Interviewer: The target is a DUF503 domain-containing protein from Myxococcota, and the binder is a 64-residue minibinder. These are the two chains.
Target sequence: MIQRFCFVKLRDDEVATRGELAELLHAQLTSAGADAVIGLPADDSAARWDLSIVITAASLEAWNALAMLPAMTGVFDELAARSEVVKAWTFDAIR
Starting design: SVEELIAELEELMQSGSPDAYEQFLEILKKHGLSEKQIEEIEEAMNNNMFSKKQILEAVREVAQ

Predicted starting complex, target first:
């Protein structure tokens, strides 16, 4: 099982409505078939980022297949257009 | 050509194929990209969002 962590710094003009974007992303990612949890900064430790996205998949192969679907790449195109920085890492989940 | 490669990959990515990732790699190999070039493209995809726009731009940069 894998977890993919994405951290997003939005463009300045997108920050004020990041809560609405988080709800939209969750709906869109779920509709595309992703198991996703969206986060907003809870305290100063996270404050350099505007959003976190954690996607869980059964395997790296399952993630690669999901990630290449048009619904997924479309959501990521929209997110990238609103973002200044995105960083992502994929881990094996040990539990 | 790079333009032919990009057009083929874009068509694949729009297709919705369940094997799109594997076919993506095969198309890169078919167009003569080295293992190192393919690794660079995969790294760019994995270290960022799987945005179609960013993926195709990474291919364009590496293949030129």
């Amino acid at each position: 099982m894998i977890q993919r962590f994405c951290f997003v710094k939005l463009r300045d003009d997108e920050v004020a409505t990041r809560g609405e974007l988080a709800e939209l992303l969750h709906a869109q990612l779920t509709s595309a078939g992703a198991d996703a949890v969206i986060g907003l900064p809870a305290d100063d430790s996270a404050a350099r980022w505007d959003l976190s996205i954690v996607i869980t998949a059964a395997s790296l192969e399952a993630w690669n297949a999901l990630a290449m679907l048009p619904a997924m790449t479309g959501v990521f195109d929209e997110l990238a257009a609103r973002s200044e920085v995105v960083k992502a890492w994929t881990f094996d989940a040990i539990r | 050509s790079v333009e032919e490669l990009i057009a083929e990959l874009e068509e694949l990515m729009q297709s919705g194929s369940p094997d799109a990732y594997e076919q993506f790699l095969e198309i890169l190999k078919k167009h003569g990209l080295s293992e190192k070039q393919i690794e660079e493209i995969e790294e760019a995809m994995n270290n960022n969002m799987f945005s179609k726009k960013q993926i195709l731009e990474a291919v364009r940069e590496v293949a030129q």
How does the starting design sit?

Designer: It is a small bundle of four helices. The loop between helices 3 and 4 does most of the work. There, the binder's Met49 lies against the target's Phe76, Leu79, Ala80 and Val86, while Phe50 covers Arg4, Trp63, Ala67, Met68 and Phe76. Ser51 hydrogen-bonds to Asp77. Nearby, Met13, Tyr21 and Phe24 gather around the target's Met68, and backbone hydrogen bonds reach Arg4, Asp77 and Ala88. All structures and effects here come from computation, not experiment, so whether any of these designs really binds is unknown.

Interviewer: Take the first mutant, Asn48Arg + Met49Asp + Lys52Arg. What changes?

Designer: In the baseline, Asn48 and Lys52 make backbone hydrogen bonds to the target's Arg4 and Asp77, and Met49 fills the greasy patch. The modelled interaction gets weaker, so the baseline stays. Arg52 gains a salt bridge with Asp77, but Asp49 keeps only Val86. A charged side chain probably suits that nonpolar patch poorly.

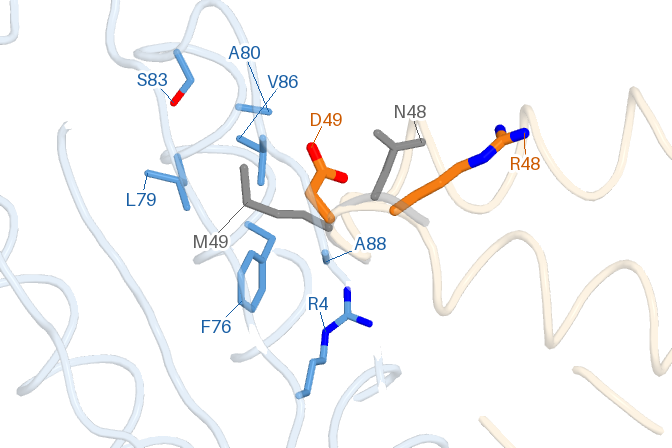
Met49Asp and Asn48Arg, with old side chains in gray, new ones in orange and target residues, including Phe76, Leu79 and Val86, in blue. Only one of the repeated predictions is pictured each time, with dashes for its possible hydrogen bonds; the text counts only contacts that most of the models share.

Interviewer: Next, Tyr21Phe on its own. What does that tyrosine do?

Designer: Tyr21, on helix 2, rests against the target's Asn64 and Met68. The predicted effect is negative, and the tyrosine is kept. Phe21 touches the same two residues, so the lost hydroxyl is the likely culprit, though the contacts don't show how. Elsewhere, Asn47 loses its hydrogen bond with Ala88.

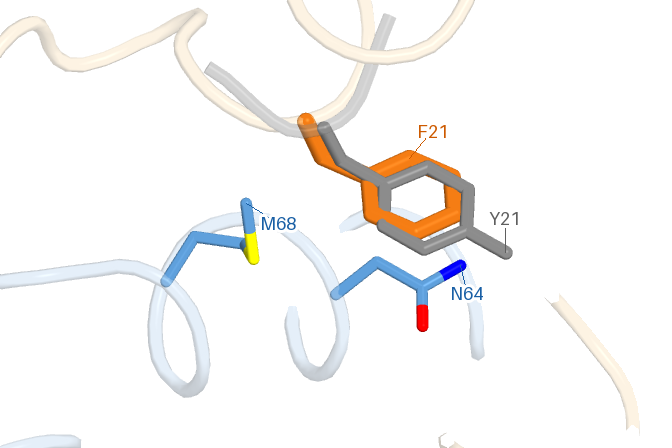
Tyr21Phe beside the target's Asn64 and Met68.

Interviewer: And Phe50Met + Ile55His?

Designer: Phe50 is the broad loop contact described earlier, while Ile55 only grazes the target's Met68. The modelled interaction gets much weaker, and the baseline is unchanged. The model finds no reliable placement for this mutant, so there are no new contacts to read. Losing the aromatic ring at 50 may matter, but the two mutations can't be separated.

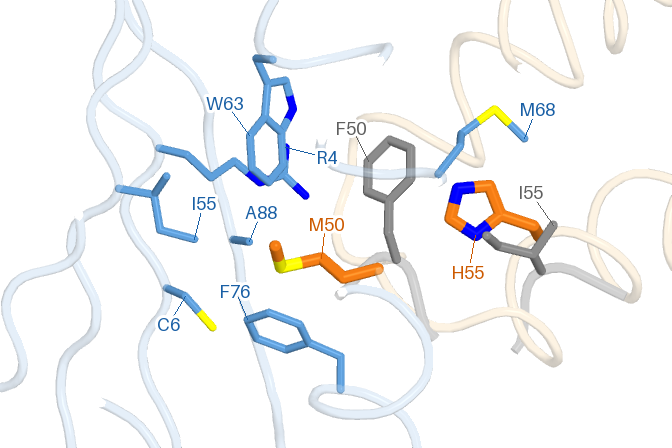
Phe50Met and Ile55His, with target residues including Arg4, Trp63, Met68 and Phe76.

Interviewer: Phe50Met returns in the next mutant, now as Met45Tyr + Phe50Met. What was Met45 touching?

Designer: Very little: it sits at the edge of the target's Arg4 and Met68. Phe50 has its usual wide contact. The predicted effect is strongly negative, and the baseline holds. Again the binding pose can't be trusted. Both mutants with Met50 fail this way, which hints that a flexible, non-aromatic chain is a poor substitute there.

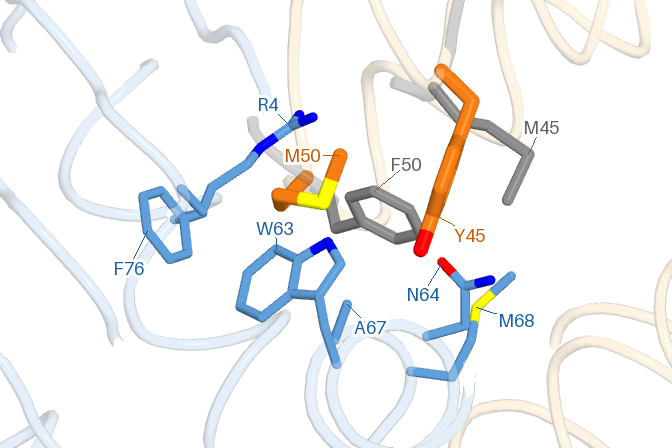
Phe50Met and Met45Tyr, with target residues including Trp63, Ala67, Met68 and Phe76.

Interviewer: What about Glu22Ile + Phe24Tyr + Phe50Leu?

Designer: Glu22 has no lasting contact, Phe24 lies on the target's Met68, and Phe50 spans its five residues. This mutant's modelled interaction is far weaker, so it is dropped. With no dependable pose, blame can't be assigned, although Leu50 is another loss of aromatic surface.

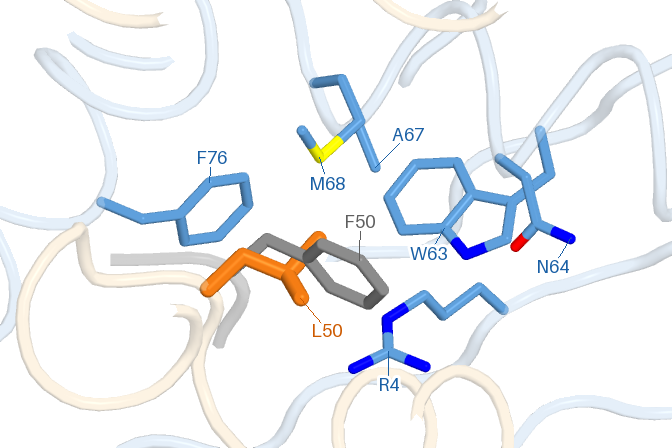
Phe50Leu, with target residues including Trp63, Ala67, Met68 and Phe76.

Interviewer: Now Asn48Thr + Met49Ile, side by side in the loop.

Designer: Asn48 offers its backbone to the target's Arg4, and Met49 sits among Phe76, Leu79, Ala80 and Val86. Here the modelled interaction gets stronger, and the mutant becomes the new baseline. Thr48 keeps the Arg4 bond and adds a side-chain hydrogen bond to the backbone of Val86. Ile49 keeps all four neighbors and also reaches Cys6. Those gains plausibly explain the result, but not which mutation matters more.

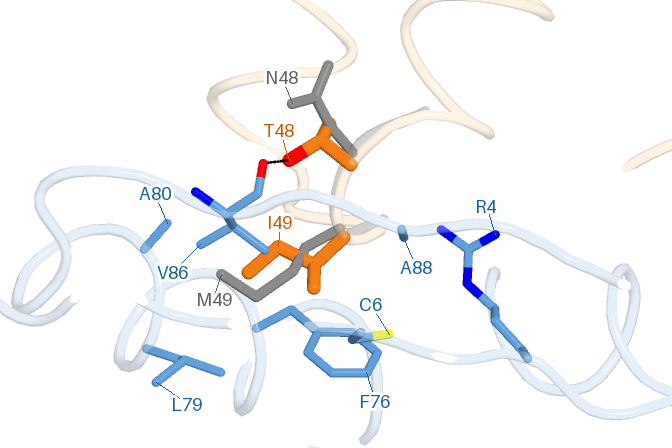
Met49Ile and Asn48Thr, with target residues including Arg4, Cys6, Leu79 and Val86.

Interviewer: From that baseline, Ile49Val + Ser51Val.

Designer: Ile49 holds the nonpolar patch; Ser51 touches the target's Phe76 and hydrogen-bonds to Asp77. The predicted effect is strongly negative, and both residues stay. No believable pose emerges. Valine cannot replace serine's side-chain hydrogen bond, which may contribute, but the smaller residue at 49 may too.

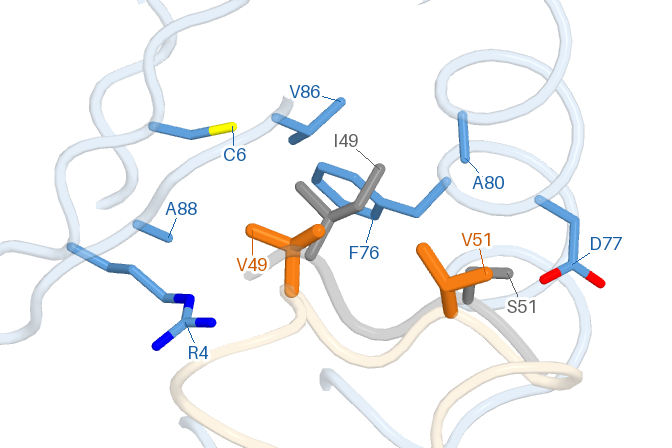
Ile49Val and Ser51Val, with target residues including Cys6, Phe76, Asp77 and Val86.

Interviewer: Then a much larger residue at 49: Ile49Trp + Lys53Arg.

Designer: Ile49 is in its patch, and Lys53 makes a backbone hydrogen bond to the target's Asp77. The modelled interaction becomes far weaker, leaving the baseline in place. Arg53 keeps its bond. Trp49 reaches the target's Ile53 but gives up Ala80, and binder Asn47 loses its bond with Ala88. Tryptophan is perhaps too bulky for this spot.

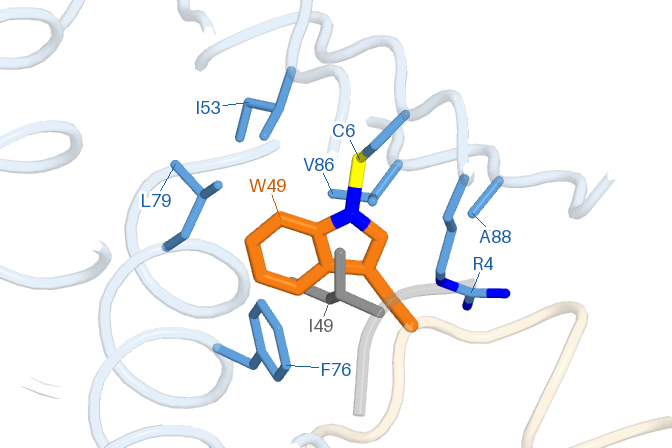
Ile49Trp, with target residues including Cys6, Ile53, Phe76 and Val86.

Interviewer: Asn47Glu + Thr48Tyr comes next. What is at stake there?

Designer: Asn47 pairs backbone to backbone with the target's Ala88, and Thr48 bonds to Arg4 and Val86. The predicted effect is negative, so neither mutation is kept. Glu47 makes only marginal contact, Tyr48 has no stable one, and Ile49 loses Ala80. The lost hydrogen bonds are a reasonable explanation for the pair.

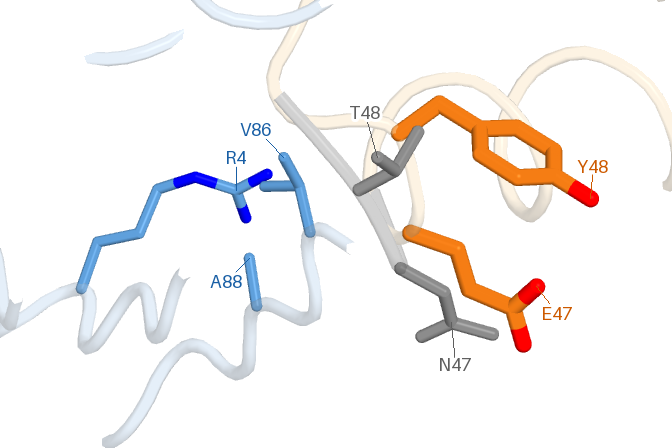
Asn47Glu and Thr48Tyr beside the target's Arg4, Val86 and Ala88.

Interviewer: How about Phe24Met + Ile49Leu + Lys52His?

Designer: Phe24 lies on the target's Met68, Ile49 fills the patch, and Lys52 bonds to Asp77 through its backbone. The modelled interaction gets much weaker; the baseline stands. His52 keeps that bond, but Leu49 misses Cys6, Met24 has only a faint contact, and Ser51 loses its hydrogen bond to Asp77. The damage is spread out, so no single mutation can be blamed.

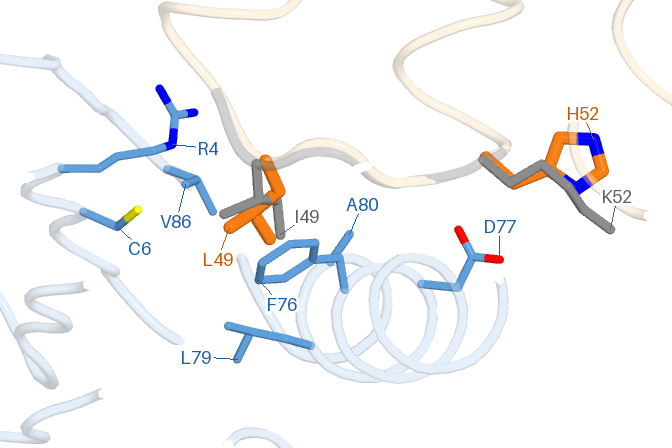
Ile49Leu and Lys52His, with target residues including Cys6, Phe76, Asp77 and Leu79.

Interviewer: Ser1Gly + Asn47Ser?

Designer: Ser1 is away from the target, while Asn47 holds its backbone pairing with Ala88. The predicted effect is positive, and this mutant is the new baseline. Gly1 still touches nothing and Ser47 keeps the pairing. Phe50 regains contact with the target's Phe76, which may help, but the contacts don't fully explain the gain.

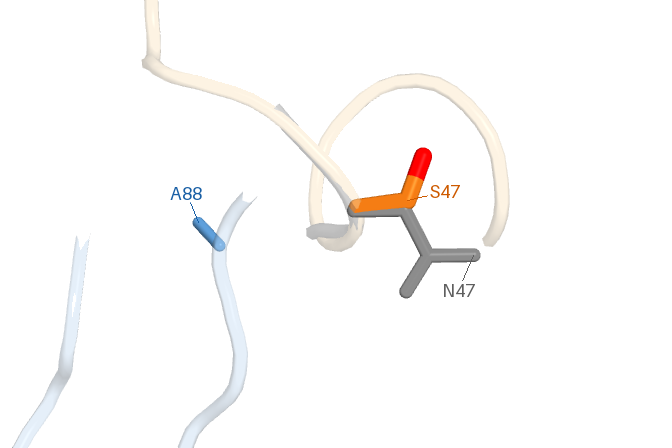
Asn47Ser beside the target's Ala88.

Interviewer: Next are three positions off the interface: Ser17Asn + Gln23Lys + Ala44Tyr.

Designer: None of the three has a steady contact with the target. The modelled interaction is essentially unchanged, and the baseline is retained. The new side chains touch nothing either, though Met45 gains a backbone hydrogen bond to Arg4. Distance from the target probably explains the small effect.

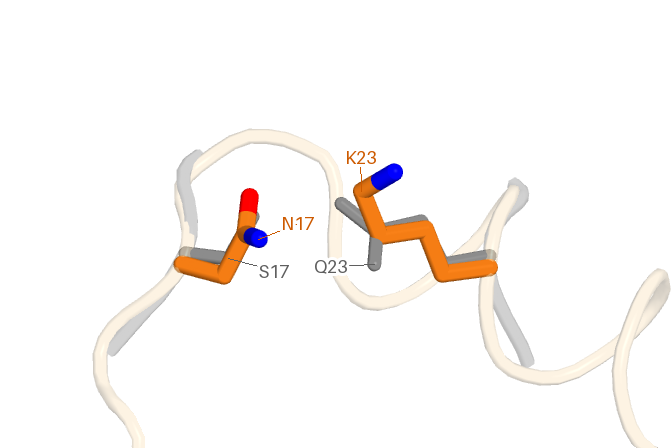
Ser17Asn and Gln23Lys, with no target residue close enough to be drawn.

Interviewer: Back to helix 2, with Ala20Gly + Tyr21His.

Designer: Ala20 brushes the target's Met68, and Tyr21 covers both Met68 and Asn64. The predicted effect is strongly negative, so both originals remain. Gly20 still brushes Met68, but His21 touches only Asn64. A smaller, more polar ring may suit Met68 less well, though glycine could also contribute.

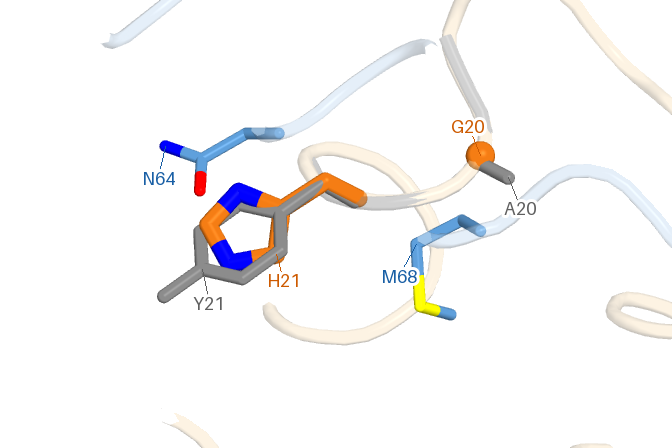
Tyr21His and Ala20Gly beside the target's Asn64 and Met68.

Interviewer: Phe50Trp, alone?

Designer: In this baseline Phe50 touches the target's Trp63, Ala67, Met68 and Phe76. The modelled interaction gets stronger, and Trp50 is carried forward. It contacts Asn64, Ala67 and Met68, and Ser51 now also rests against Asp77. Tryptophan's larger aromatic surface plausibly helps, even though Trp63 and Phe76 drop off the contact list.

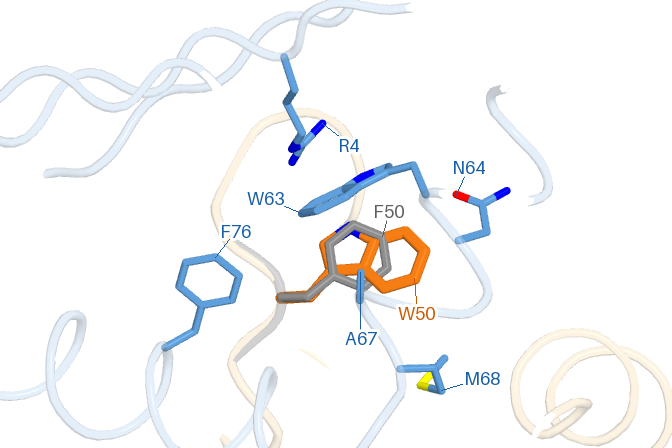
Phe50Trp, with target residues including Trp63, Asn64, Ala67 and Met68.

Interviewer: Now Met13Leu + Trp50Phe.

Designer: Met13 lies on the target's Met68; Trp50 holds Asn64, Ala67 and Met68. The modelled interaction is far weaker, and the baseline keeps both. Leu13 still meets Met68, but Phe50 no longer reaches Asn64, and the hydrogen bonds from Ser51 and Lys53 to Asp77 vanish. The smaller ring at 50 fits this loss, but Leu13 may share in it.

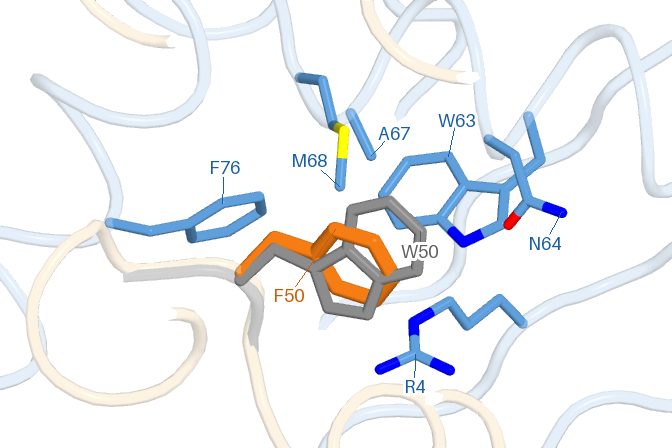
Trp50Phe, with target residues including Asn64, Ala67, Met68 and Phe76.

Interviewer: And Trp50Ile, by itself?

Designer: The same three target residues, Asn64, Ala67 and Met68, are at stake. The predicted effect is strongly negative, and Trp50 stays. The model no longer settles on a convincing pose. As the only mutation here, it suggests that nonpolar character alone isn't enough and that an aromatic ring is needed.

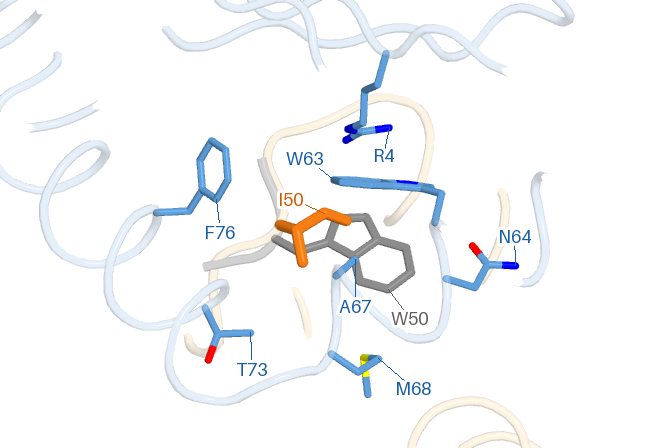
Trp50Ile, with target residues including Asn64, Ala67, Met68 and Thr73.

Interviewer: Gln14Glu + Ser17Asn + Lys53Val?

Designer: Gln14 and Ser17 sit at the fringe, near the target's Pro70 and Leu69, and Lys53 has its backbone bond to Asp77. The modelled interaction gets stronger, making this the new baseline. All those contacts persist, including the backbone bond from Val53. The contacts therefore don't explain the gain, and it belongs to the three together.

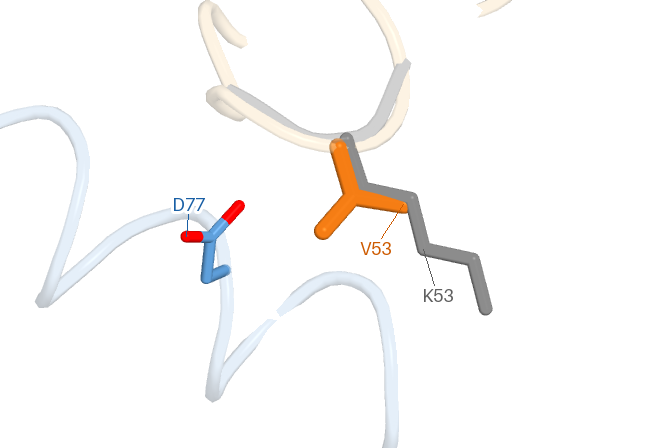
Lys53Val beside the target's Asp77.

Interviewer: Tyr21Met + Asn46His + Ser51Ile?

Designer: Tyr21 covers Asn64 and Met68, Asn46 bonds to Arg4 through its backbone, and Ser51 hydrogen-bonds to Asp77. This mutant has a strongly negative predicted effect and is set aside. Its pose is unreliable. Isoleucine cannot make serine's side-chain hydrogen bond, a likely but unisolated factor.

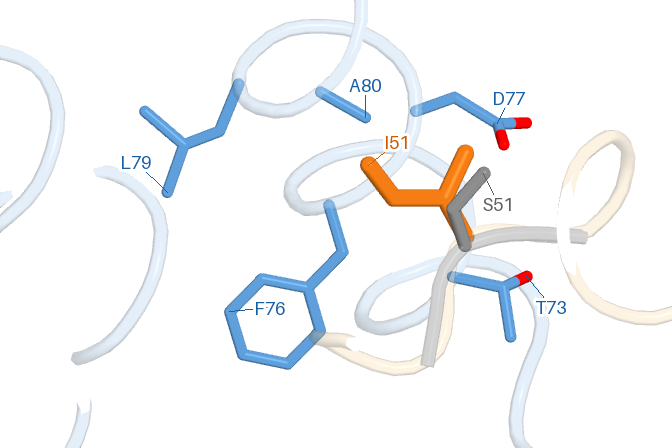
Ser51Ile laid onto the earlier design's pose, with target residues including Phe76, Asp77 and Leu79.

Interviewer: And Thr48Asn + Val53Ala?

Designer: Thr48 bonds to Arg4 and to the backbone of Val86; Val53 bonds to Asp77. The modelled interaction gets much weaker, and the baseline survives. Asn48 keeps Arg4 but loses Val86, while Ala53 is left with a slight contact to Asp77. Two lost hydrogen bonds offer a plausible reason.

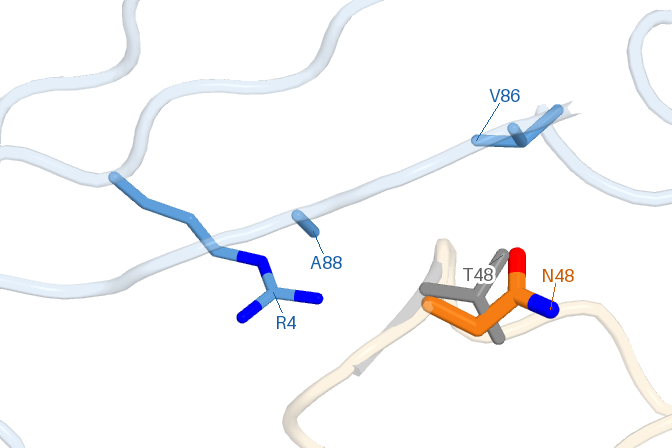
Thr48Asn beside the target's Arg4, Val86 and Ala88.

Interviewer: Which design stands at the end?

Designer: The one with Gln14Glu + Ser17Asn + Lys53Val, built on the earlier gains. Its modelled interaction is far stronger than the starting design's.
Final design: GVEELIAELEELMESGNPDAYEQFLEILKKHGLSEKQIEEIEEAMNSTIWSKVQILEAVREVAQ

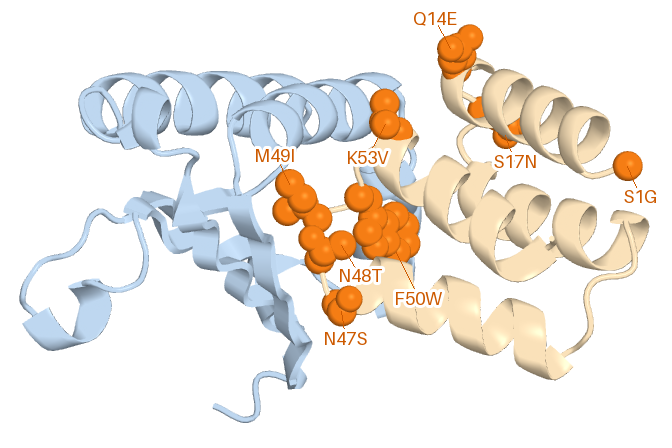
The whole final complex, with the target in pale blue, the binder in pale orange and side chains that differ from the start as orange spheres.

Interviewer: What does this target want from a binder?

Designer: The predictions favor a loop that combines nonpolar and hydrogen-bonding residues. Position 50 wants a large aromatic: Trp beats Phe, and Ile fails even alone. Position 49, facing Cys6, Phe76, Leu79, Ala80 and Val86, favors Ile. Asp, Val, Leu and Trp all appear in weaker mutants, though always with companions.

Around them, Thr48 is favored for its bond to Val86, and Ser51 for its bond to Asp77; Val or Ile at 51 appears only in failed combinations. Position 47 accepts a small Ser that keeps the backbone pairing with Ala88. Val53 is compatible with the backbone bond to Asp77, but its own benefit is unproven.

On helix 2, keep Tyr21 over Asn64 and Met68, since even Phe is predicted to be worse. Met13 and Phe24 also cover Met68, but their replacements were never tested alone. Above all, avoid charge in the nonpolar patch and the loss of the aromatic at 50.